Point mutations in a minibinder against a bacterial tetratricopeptide TPR_3 protein

Target sequence: MADTKTQTTTGATGATTDDKFKIPPAVMQKYPDLVALIKETESMTDAERTYWFQILPIMTDEQVNKLRGILAKEKEQLSKLDKEYEAELKRINDKHLLEWKEFETKKAREERKNAEAKAEVEDKKAEEDVLAQLNNV

Starting binder sequence: MEEELEEIEKEIVKLRKDFFEEFKELVDKGYGGKDGTFPFENEEFWNKLLELLFQTIKYIIKFFKKRGKLILKLLKKKKRK

Computed backbone of the complex, before any changes:
């Protein structure tokens, strides 16, 4: 039962996604973190990603480290912006919810006042009608 | 504010075009080291590529920051109606 070893090398799940960029297997093995950064950066088109993957095998370690640092910094800065955005969005949504509840309460209070006023008028009219019938003898 | 986003997008497109042209030239010349002549050993050429990438990143971050602020500003105005 040696089929397991052959299966892992022939078309690993990365082959279908990595065929788009034709990532050399040595690059995937040596720099998996940088491969992920290049795939996810907002600062590259897919064409640019393909070119970076082609030259990675011939870059020095210093050049690779510089590229990795630049992309990791971008990810960190965008993550900070996303957290700030989400916090402000939550604050706005919480404020909108409170204002909506206040509007609903005010509307319900006005509807109750109108219903009570209408019922009071109807009750007085019914009383007057009864009294008028009695007085007509 | 929509005009500010469009100006940032124009700068991103320009930087990507400049970067892609230099990057494509490097790769198309096939400097995979067969002759031992590799432009990345030229520190000036390498530093130019990194500078273009860094400038693109700077404008991408600026774009997302301004877009986020614009969306949040519109959501605040919408509640007043």
């Amino acid at each position: 039962m040696a089929d397991t070893k052959t299966q892992t090398t022939t078309g690993a799940t990365g082959a279908t996604t990595d065929d788009k960029f034709k990532i050399p297997p040595a690059v995937m093995q040596k720099y998996p973190d940088l491969v992920a950064l290049i795939k996810e950066t907002e600062s590259m088109t897919d064409a640019e990603r393909t070119y970076w993957f082609q030259i990675l095998p011939i870059m020095t370690d210093e050049q690779v480290n510089k590229l990795r640092g630049i992309l990791a910094k971008e990810k960190e800065q965008l993550s900070k912006l996303d957290k700030e955005y989400e916090a402000e969005l939550k604050r706005i949504n919480d404020k909108h919810l409170l204002e909506w509840k206040e509007f609903e309460t005010k509307k319900a209070r006005e509807e109750r006042k109108n219903a009570e006023a209408k019922a009071e008028v109807e009750d007085k009219k019914a009383e007057e009608d009864v009294l008028a019938q009695l007085n007509n003898v | 504010m929509e005009e500010e986003l469009e100006e940032i997008e124009k700068e991103i497109v320009k930087l990507r075009k400049d970067f892609f042209e230099e990057f494509k030239e490097l790769v198309d010349k096939g400097y995979g080291g067969k002759d031992g002549t590799f432009p990345f050993e030229n520190e000036e050429f390498w530093n130019k590529l990194l500078e273009l990438l860094f400038q693109t990143i700077k404008y991408i971050i600026k774009f997302f920051k301004k877009r986020g602020k614009l969306i949040l500003k519109l959501l605040k105005k919408k509640k007043r109606k």

All structures and binding outcomes below were predicted by computation, and none was measured.

1. Phe40Asn/Lys79Thr replaced a binder loop residue that lay against target Ile55, Met59 and Gln63, hydrogen-bonding to the last through its backbone, and a helix 2 lysine paired with target Glu99 near Lys95. The predicted grip neither tightened nor loosened, and the starting sequence remained the working design. Neither new residue held a lasting contact, but binder Trp46 reached target Ile55, perhaps compensating.

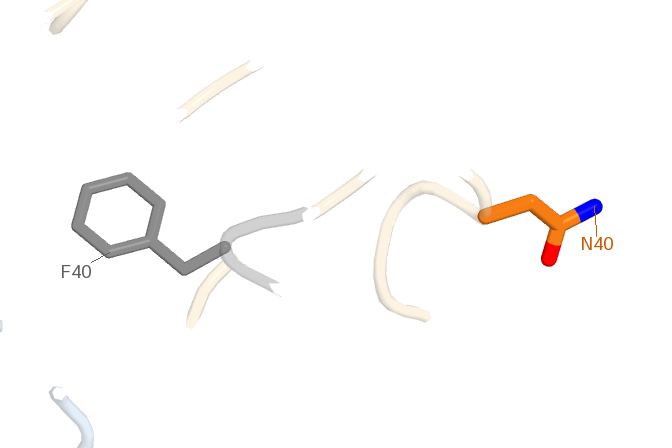
Phe40Asn, with the old binder superposed on the new pose, the old side chain gray and the new one orange; target residues, blue in other close-ups, are too distant to be drawn. In every panel, a dashed line is a polar contact in that particular model; some don't hold up in repeat predictions, and the text doesn't count them.

2. Val27His altered a helix 1 residue resting on target Tyr51. It was predicted to be neutral for binding and was not kept. Histidine met the same tyrosine, suggesting that this contact did not require an aliphatic side chain.

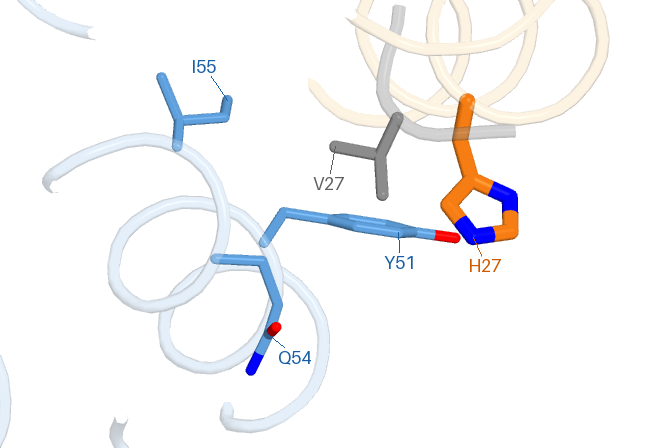
Val27His with target Tyr51, Gln54 and Ile55.

3. Leu72Ile/Lys76Ile lay late in helix 2, where Leu72 touched target Tyr85, Glu88, Leu89 and Ile92, and Lys76 formed a salt bridge to Glu88 beside Arg91 and Ile92. In the prediction, the binder performed like the working design, which was retained. Ile72 lost target Leu89, and Ile76 kept only Ile92. Relief of repulsion from Arg91 may have offset the missing salt bridge.

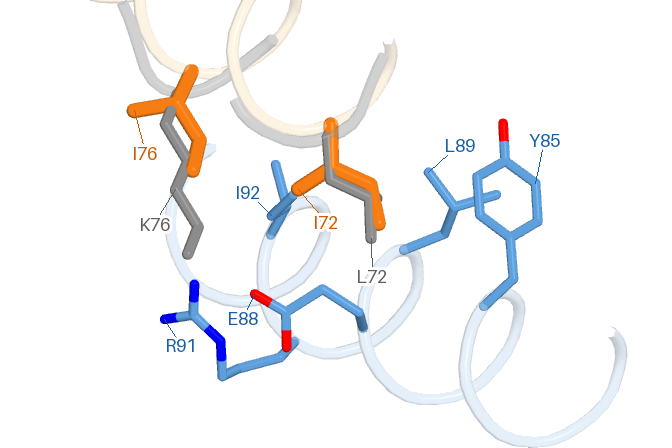
Leu72Ile/Lys76Ile with target Tyr85, Glu88, Leu89, Arg91 and Ile92.

4. Arg16Ala shortened a helix 1 side chain that hydrogen-bonded to the backbone of target Glu42 and leaned on Thr45. Predicted affinity sank far below that of the working design, and the mutation was dropped. The variant could not be placed reliably on the target. Alanine lacks arginine's reach and side-chain hydrogen-bond donors, so Arg16 probably anchored the binder to this target loop.

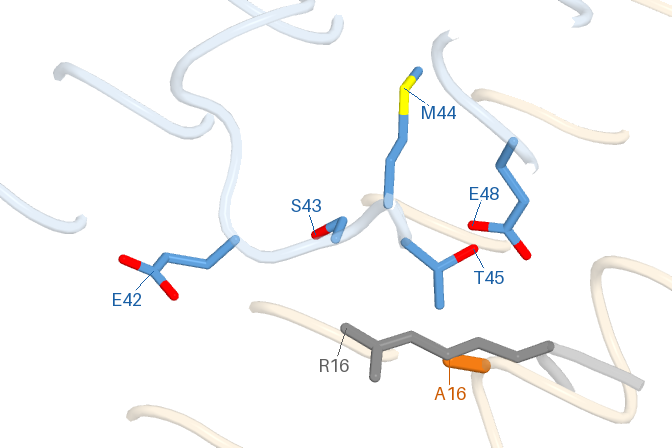
Arg16Ala, superposed on the earlier design's pose, with target Glu42, Ser43, Met44, Thr45 and Glu48.

5. Leu26Lys/Leu53Gln replaced a helix 1 leucine that grazed target Ile55 and a helix 2 leucine seated against Met44 and Ile70. With these in place, the target was predicted to be engaged far worse than by the working design, and the pair was discarded. No dependable binding arrangement emerged. A polar glutamine in the hydrophobic Met44 and Ile70 site was a plausible cause, although Lys26 could also have disturbed the binder's fold.

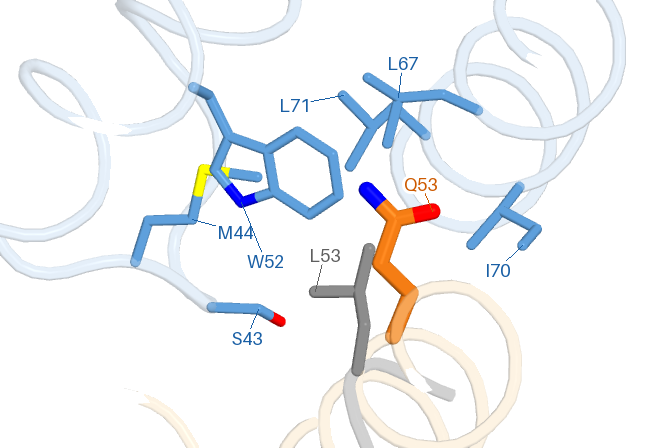
Leu53Gln, superposed on the earlier design's pose, with target Met44, Trp52, Leu67, Ile70 and Leu71.

6. Phe19Leu/Val27Leu changed helix 1 at Phe19, which contacted target Glu48 and Trp52, and Val27, which contacted Tyr51. The modelled grip stayed about the same, and the working design stood. Leu27 preserved the tyrosine contact, whereas Leu19 only brushed Glu48. The aromatic ring at position 19 therefore seemed dispensable.

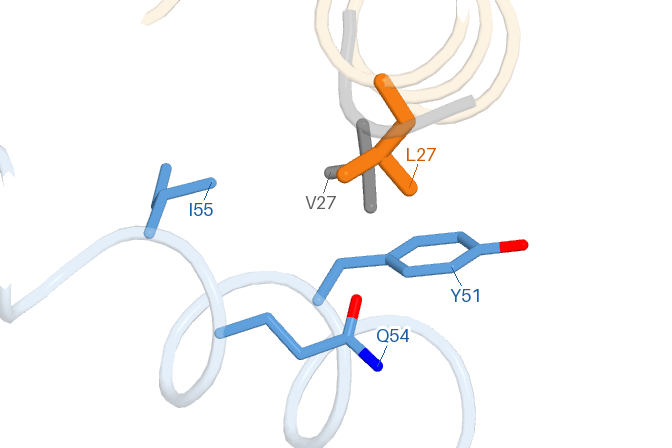
Val27Leu with target Tyr51, Gln54 and Ile55.

7. Ile60Leu/Phe64Lys affected neighboring turns of helix 2, with Ile60 against target Glu42 and Ser43, and Phe64 against Glu42 and Leu78. The pair was computed to be neutral for binding and was not adopted. Leu60 kept the same partners, while Lys64 formed a salt bridge with Glu42 and still touched Leu78. The charge pair may simply have made up for the lost ring.

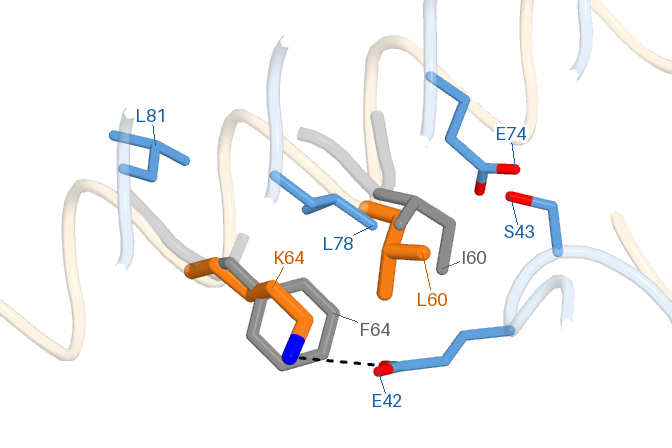
Ile60Leu/Phe64Lys with target Glu42, Ser43, Glu74, Leu78 and Leu81.

8. Phe40Ile/Trp46Met replaced two aromatics: loop residue Phe40, against target Ile55, Met59 and Gln63, and helix 2 residue Trp46, against Trp52, Met59 and Gln63. The binder was predicted to outperform the working design and took its place. Ile40 had no persistent partner here, but Met46 lay along target Ile55, Ile58, Met59 and Gln63. Binder Leu50 gained target Trp52 and Leu67, and binder Phe54 gained Ile70, although binder Val27 left Tyr51. The slimmer, flexible methionine may have let helix 2 settle into this hydrophobic surface, but neither mutation was tested alone.

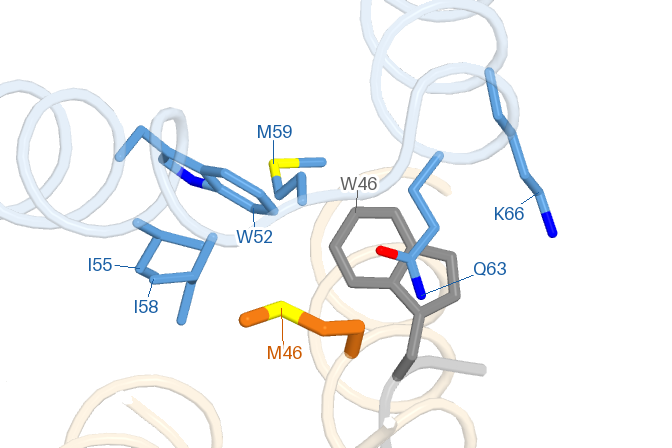
Trp46Met with target Trp52, Ile55, Ile58, Met59, Gln63 and Lys66.

9. Phe19Asn replaced a helix 1 ring that now lay against target Tyr51 and Trp52. Predicted affinity rose above that of the working design, and the mutation was carried forward. Asn19 hydrogen-bonded to target Glu48 and the Ser43 backbone. Binder Arg16 gave up target Thr45 but added a salt bridge to Glu42, and binder Phe20 gained Ala47 and Glu48. A small amide probably suited this polar patch by supplying hydrogen bonds that neither phenylalanine nor the leucine of variant 6 could make.

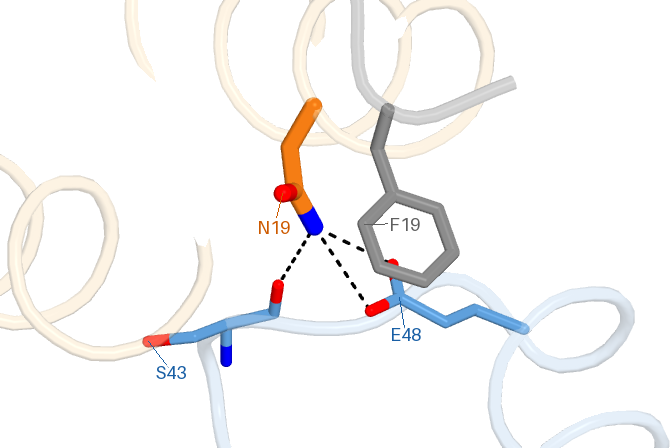
Phe19Asn, with the old binder superposed on the new pose, beside target Ser43 and Glu48.

10. Gly33Ala/Phe64Lys changed a loop glycine with no regular target partner and the helix 2 phenylalanine against target Glu42 and Leu78. With these in place, modelled engagement was far poorer than for the working design, so neither was kept. Ala33 stayed clear of the target. Lys64 again paired with Glu42, but binder Arg16 lost its salt bridge to that residue and binder Asn19 lost its hydrogen bonds. Lysine may have competed for Glu42, disrupting a bridge that the starting design of variant 7 had lacked. Alanine could also have strained the loop.

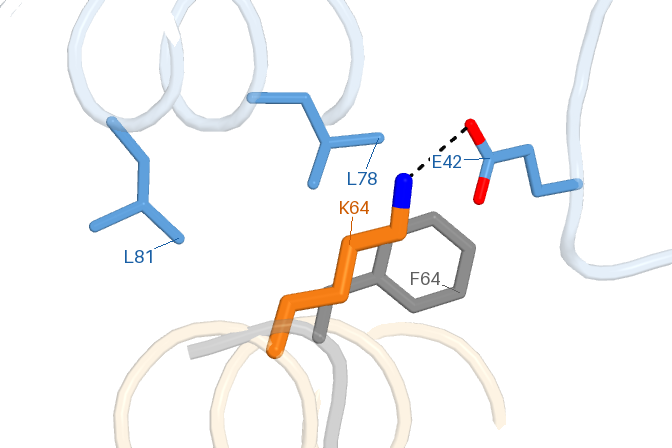
Phe64Lys with target Glu42, Leu78 and Leu81.

11. Ile57Met/Ile71Pro replaced helix 2 residues touching target Ile70 and Glu74 (Ile57) and Tyr85 (Ile71). The predicted grip loosened greatly, and the variant was set aside. Both positions kept their partners, and Met57 added target Lys73, yet binder Asn19 lost its hydrogen bonds and binder Ile60 left target Ser43. Proline lacks a backbone amide hydrogen and may have distorted the helix, although an effect of methionine could not be excluded.

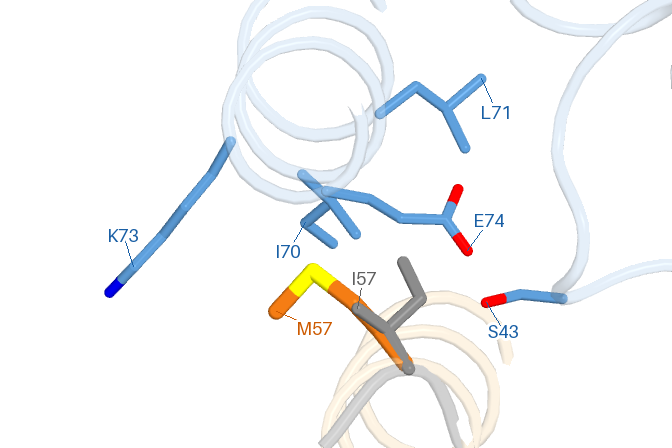
Ile57Met with target Ser43, Ile70, Leu71, Lys73 and Glu74.

12. Phe64Lys/Lys76Glu changed helix 2 at the ring against target Glu42 and Leu78 and at a lysine that no longer contacted the target consistently. The pair was predicted to be unfavorable for binding and was rejected. Glu76 formed salt bridges with target Arg91 and Lys95 and reached Ile92 and His96, but sat near the like-charged Glu88. Lys64 paired with Glu42, while binder Arg16 again lost that salt bridge and binder Asn19 released the target Ser43 backbone. The recurrence supported competition for Glu42 without proving it.

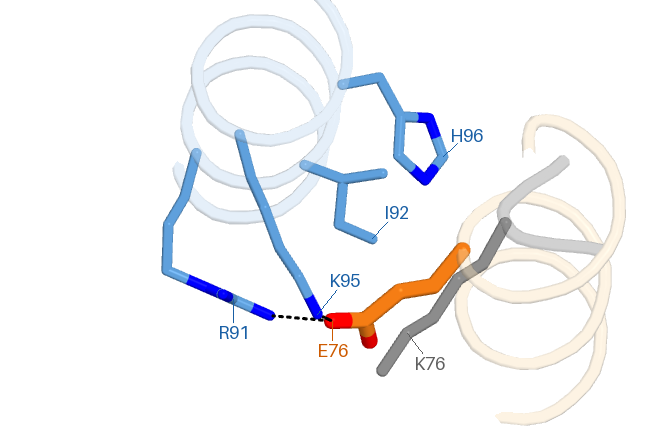
Lys76Glu with target Arg91, Ile92, Lys95 and His96.

13. Phe20Arg/Ile57Val replaced a helix 1 ring against target Ala47, Glu48 and Tyr51, and a helix 2 isoleucine against Ile70 and Glu74. The binder was computed to underperform the working design, which was retained. Val57 kept its partners, whereas Arg20 touched only target Thr45. Loss of the aromatic packing was the likelier cause, although the mutations were not separated.

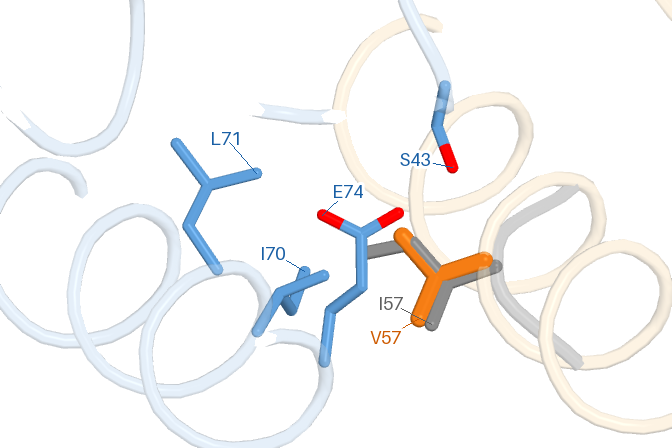
Ile57Val with target Ser43, Ile70, Leu71 and Glu74.

14. Thr37Phe/Lys79Tyr altered a loop threonine that stood clear of the target and a lysine near the end of helix 2 that now touched target His96. Predicted affinity stayed about level, and the working design was unchanged. Phe37 found no stable partner. Tyr79 contacted target Ile92 and His96 and hydrogen-bonded to Asn93, but these peripheral additions apparently counted for little.

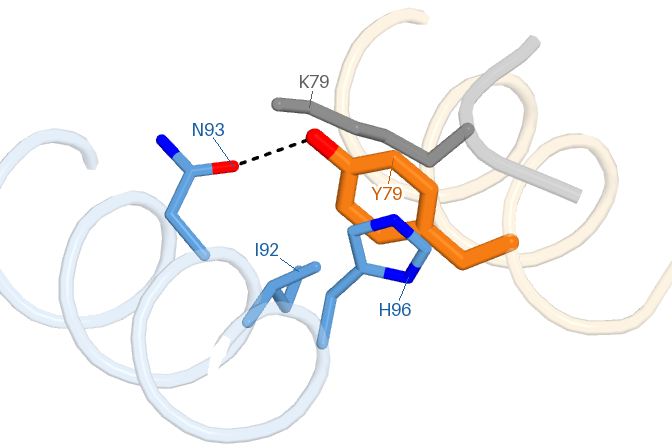
Lys79Tyr with target Ile92, Asn93 and His96.

15. Lys79Leu changed the same His96-facing lysine on its own. With leucine in place, the target was predicted to be engaged about as well as by the working design, and the mutation was not kept. Leu79 still touched target His96. Together with the threonine and tyrosine variants, this suggested little side-chain preference here.

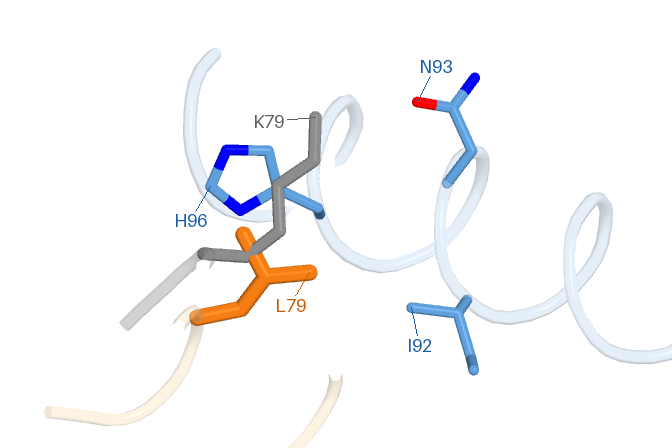
Lys79Leu with target Ile92, Asn93 and His96.

16. Phe20Lys/Ile60His replaced the helix 1 ring against target Ala47, Glu48 and Tyr51, and the helix 2 isoleucine against Glu42 and Ser43. The modelled grip weakened sharply, and the pair was dropped. The binder shifted on the target, leaving Lys20 without a regular partner, while His60 touched target Ser43 and hydrogen-bonded to Glu48. Binder Arg16 lost its bonds to target Glu42, and binder Asn19 lost the Ser43 backbone. Removal of the ring, intrusion of histidine into the polar network, or both may have been responsible.

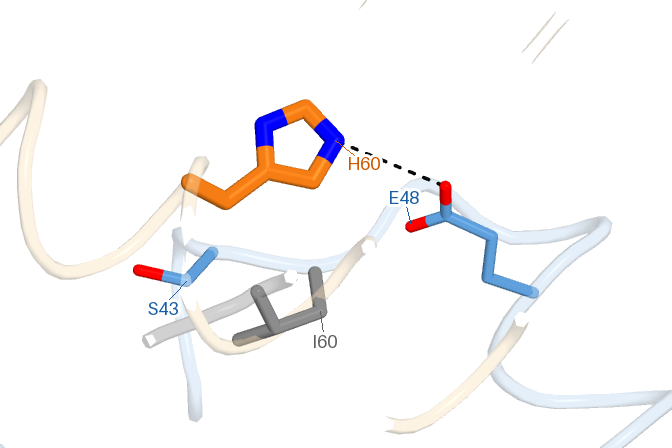
Ile60His, with the old binder superposed on the new pose, beside target Ser43 and Glu48.

17. Leu50Phe enlarged a helix 2 residue lying among target Trp52, Lys66, Leu67 and Ile70. It was predicted to be neutral for binding and was not adopted. Phe50 kept these partners and added Gln63, but binder Asn19, Phe20 and Phe23 lost target Ser43, Tyr51 and Trp52, respectively. The site apparently accepted a larger hydrophobe at some cost to helix 1 contacts.

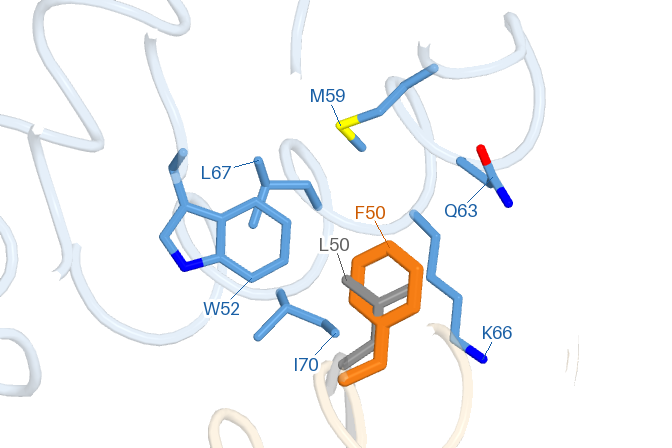
Leu50Phe with target Trp52, Met59, Gln63, Lys66, Leu67 and Ile70.

18. Phe54Lys replaced a helix 2 ring touching target Ile70. In the prediction, the binder performed like the working design, which was left as it was. Lys54 also rested on Ile70, presumably through the aliphatic part of its side chain.

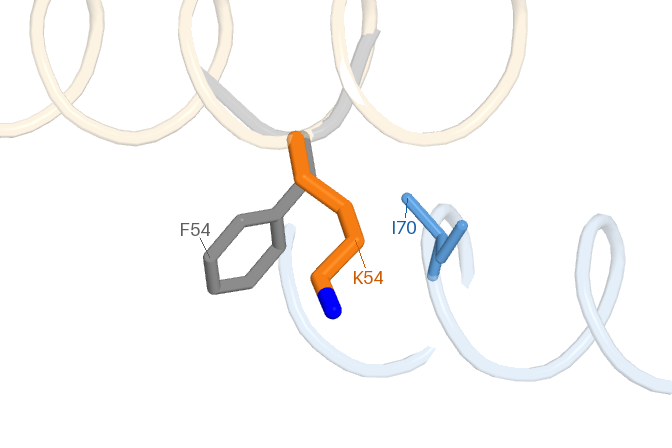
Phe54Lys with target Ile70.

The best design overall was variant 9, carrying Phe19Asn/Phe40Ile/Trp46Met. It was predicted to bind far better than the starting design, with a confidently modelled interface.

Final binder sequence: MEEELEEIEKEIVKLRKDNFEEFKELVDKGYGGKDGTFPIENEEFMNKLLELLFQTIKYIIKFFKKRGKLILKLLKKKKRK

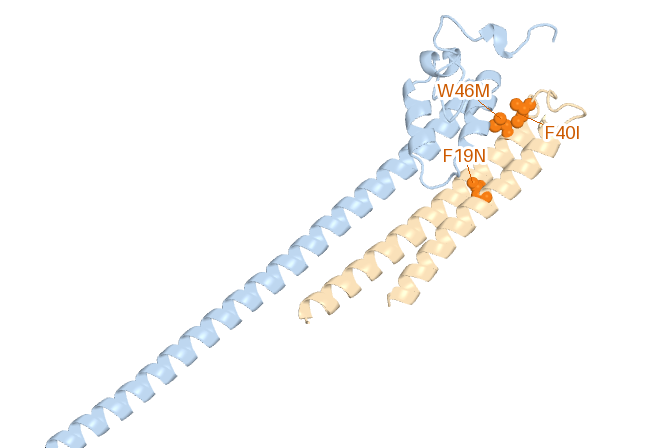
The whole final complex, with the target pale blue, the binder pale orange and the side chains that differ from the start as orange spheres.

For this target, the predictions favored a polar anchor beside a broad hydrophobic face. The anchor comprised a long, positively charged donor at binder position 16 (arginine), bound to target Glu42, and a small amide at position 19 (asparagine), bound to target Ser43 and Glu48. Next to it, aromatic binder residues Phe20 and Phe23 covered the target helix around Tyr51, although position 23 was never varied.

Along helix 2, the favored design placed flexible Met46, introduced together with Ile40, against target Ile55 and Met59. Leucine or phenylalanine at binder position 50 fitted near target Trp52 and Leu67, and binder Leu53 met target Met44, Ile70 and Leu71. Hydrophobic side chains at binder positions 57, 60 and 64 continued this face. Positions 27, 54, 72 and 79 tolerated the substitutions tried, without predicted gain.

The predictions argued most directly against truncating binder Arg16. On the weaker evidence of paired mutations, they also disfavored positive charge at position 20, polar residues at 53 or 60, proline within helix 2, and lysine at 64 once Arg16 had formed its salt bridge to target Glu42.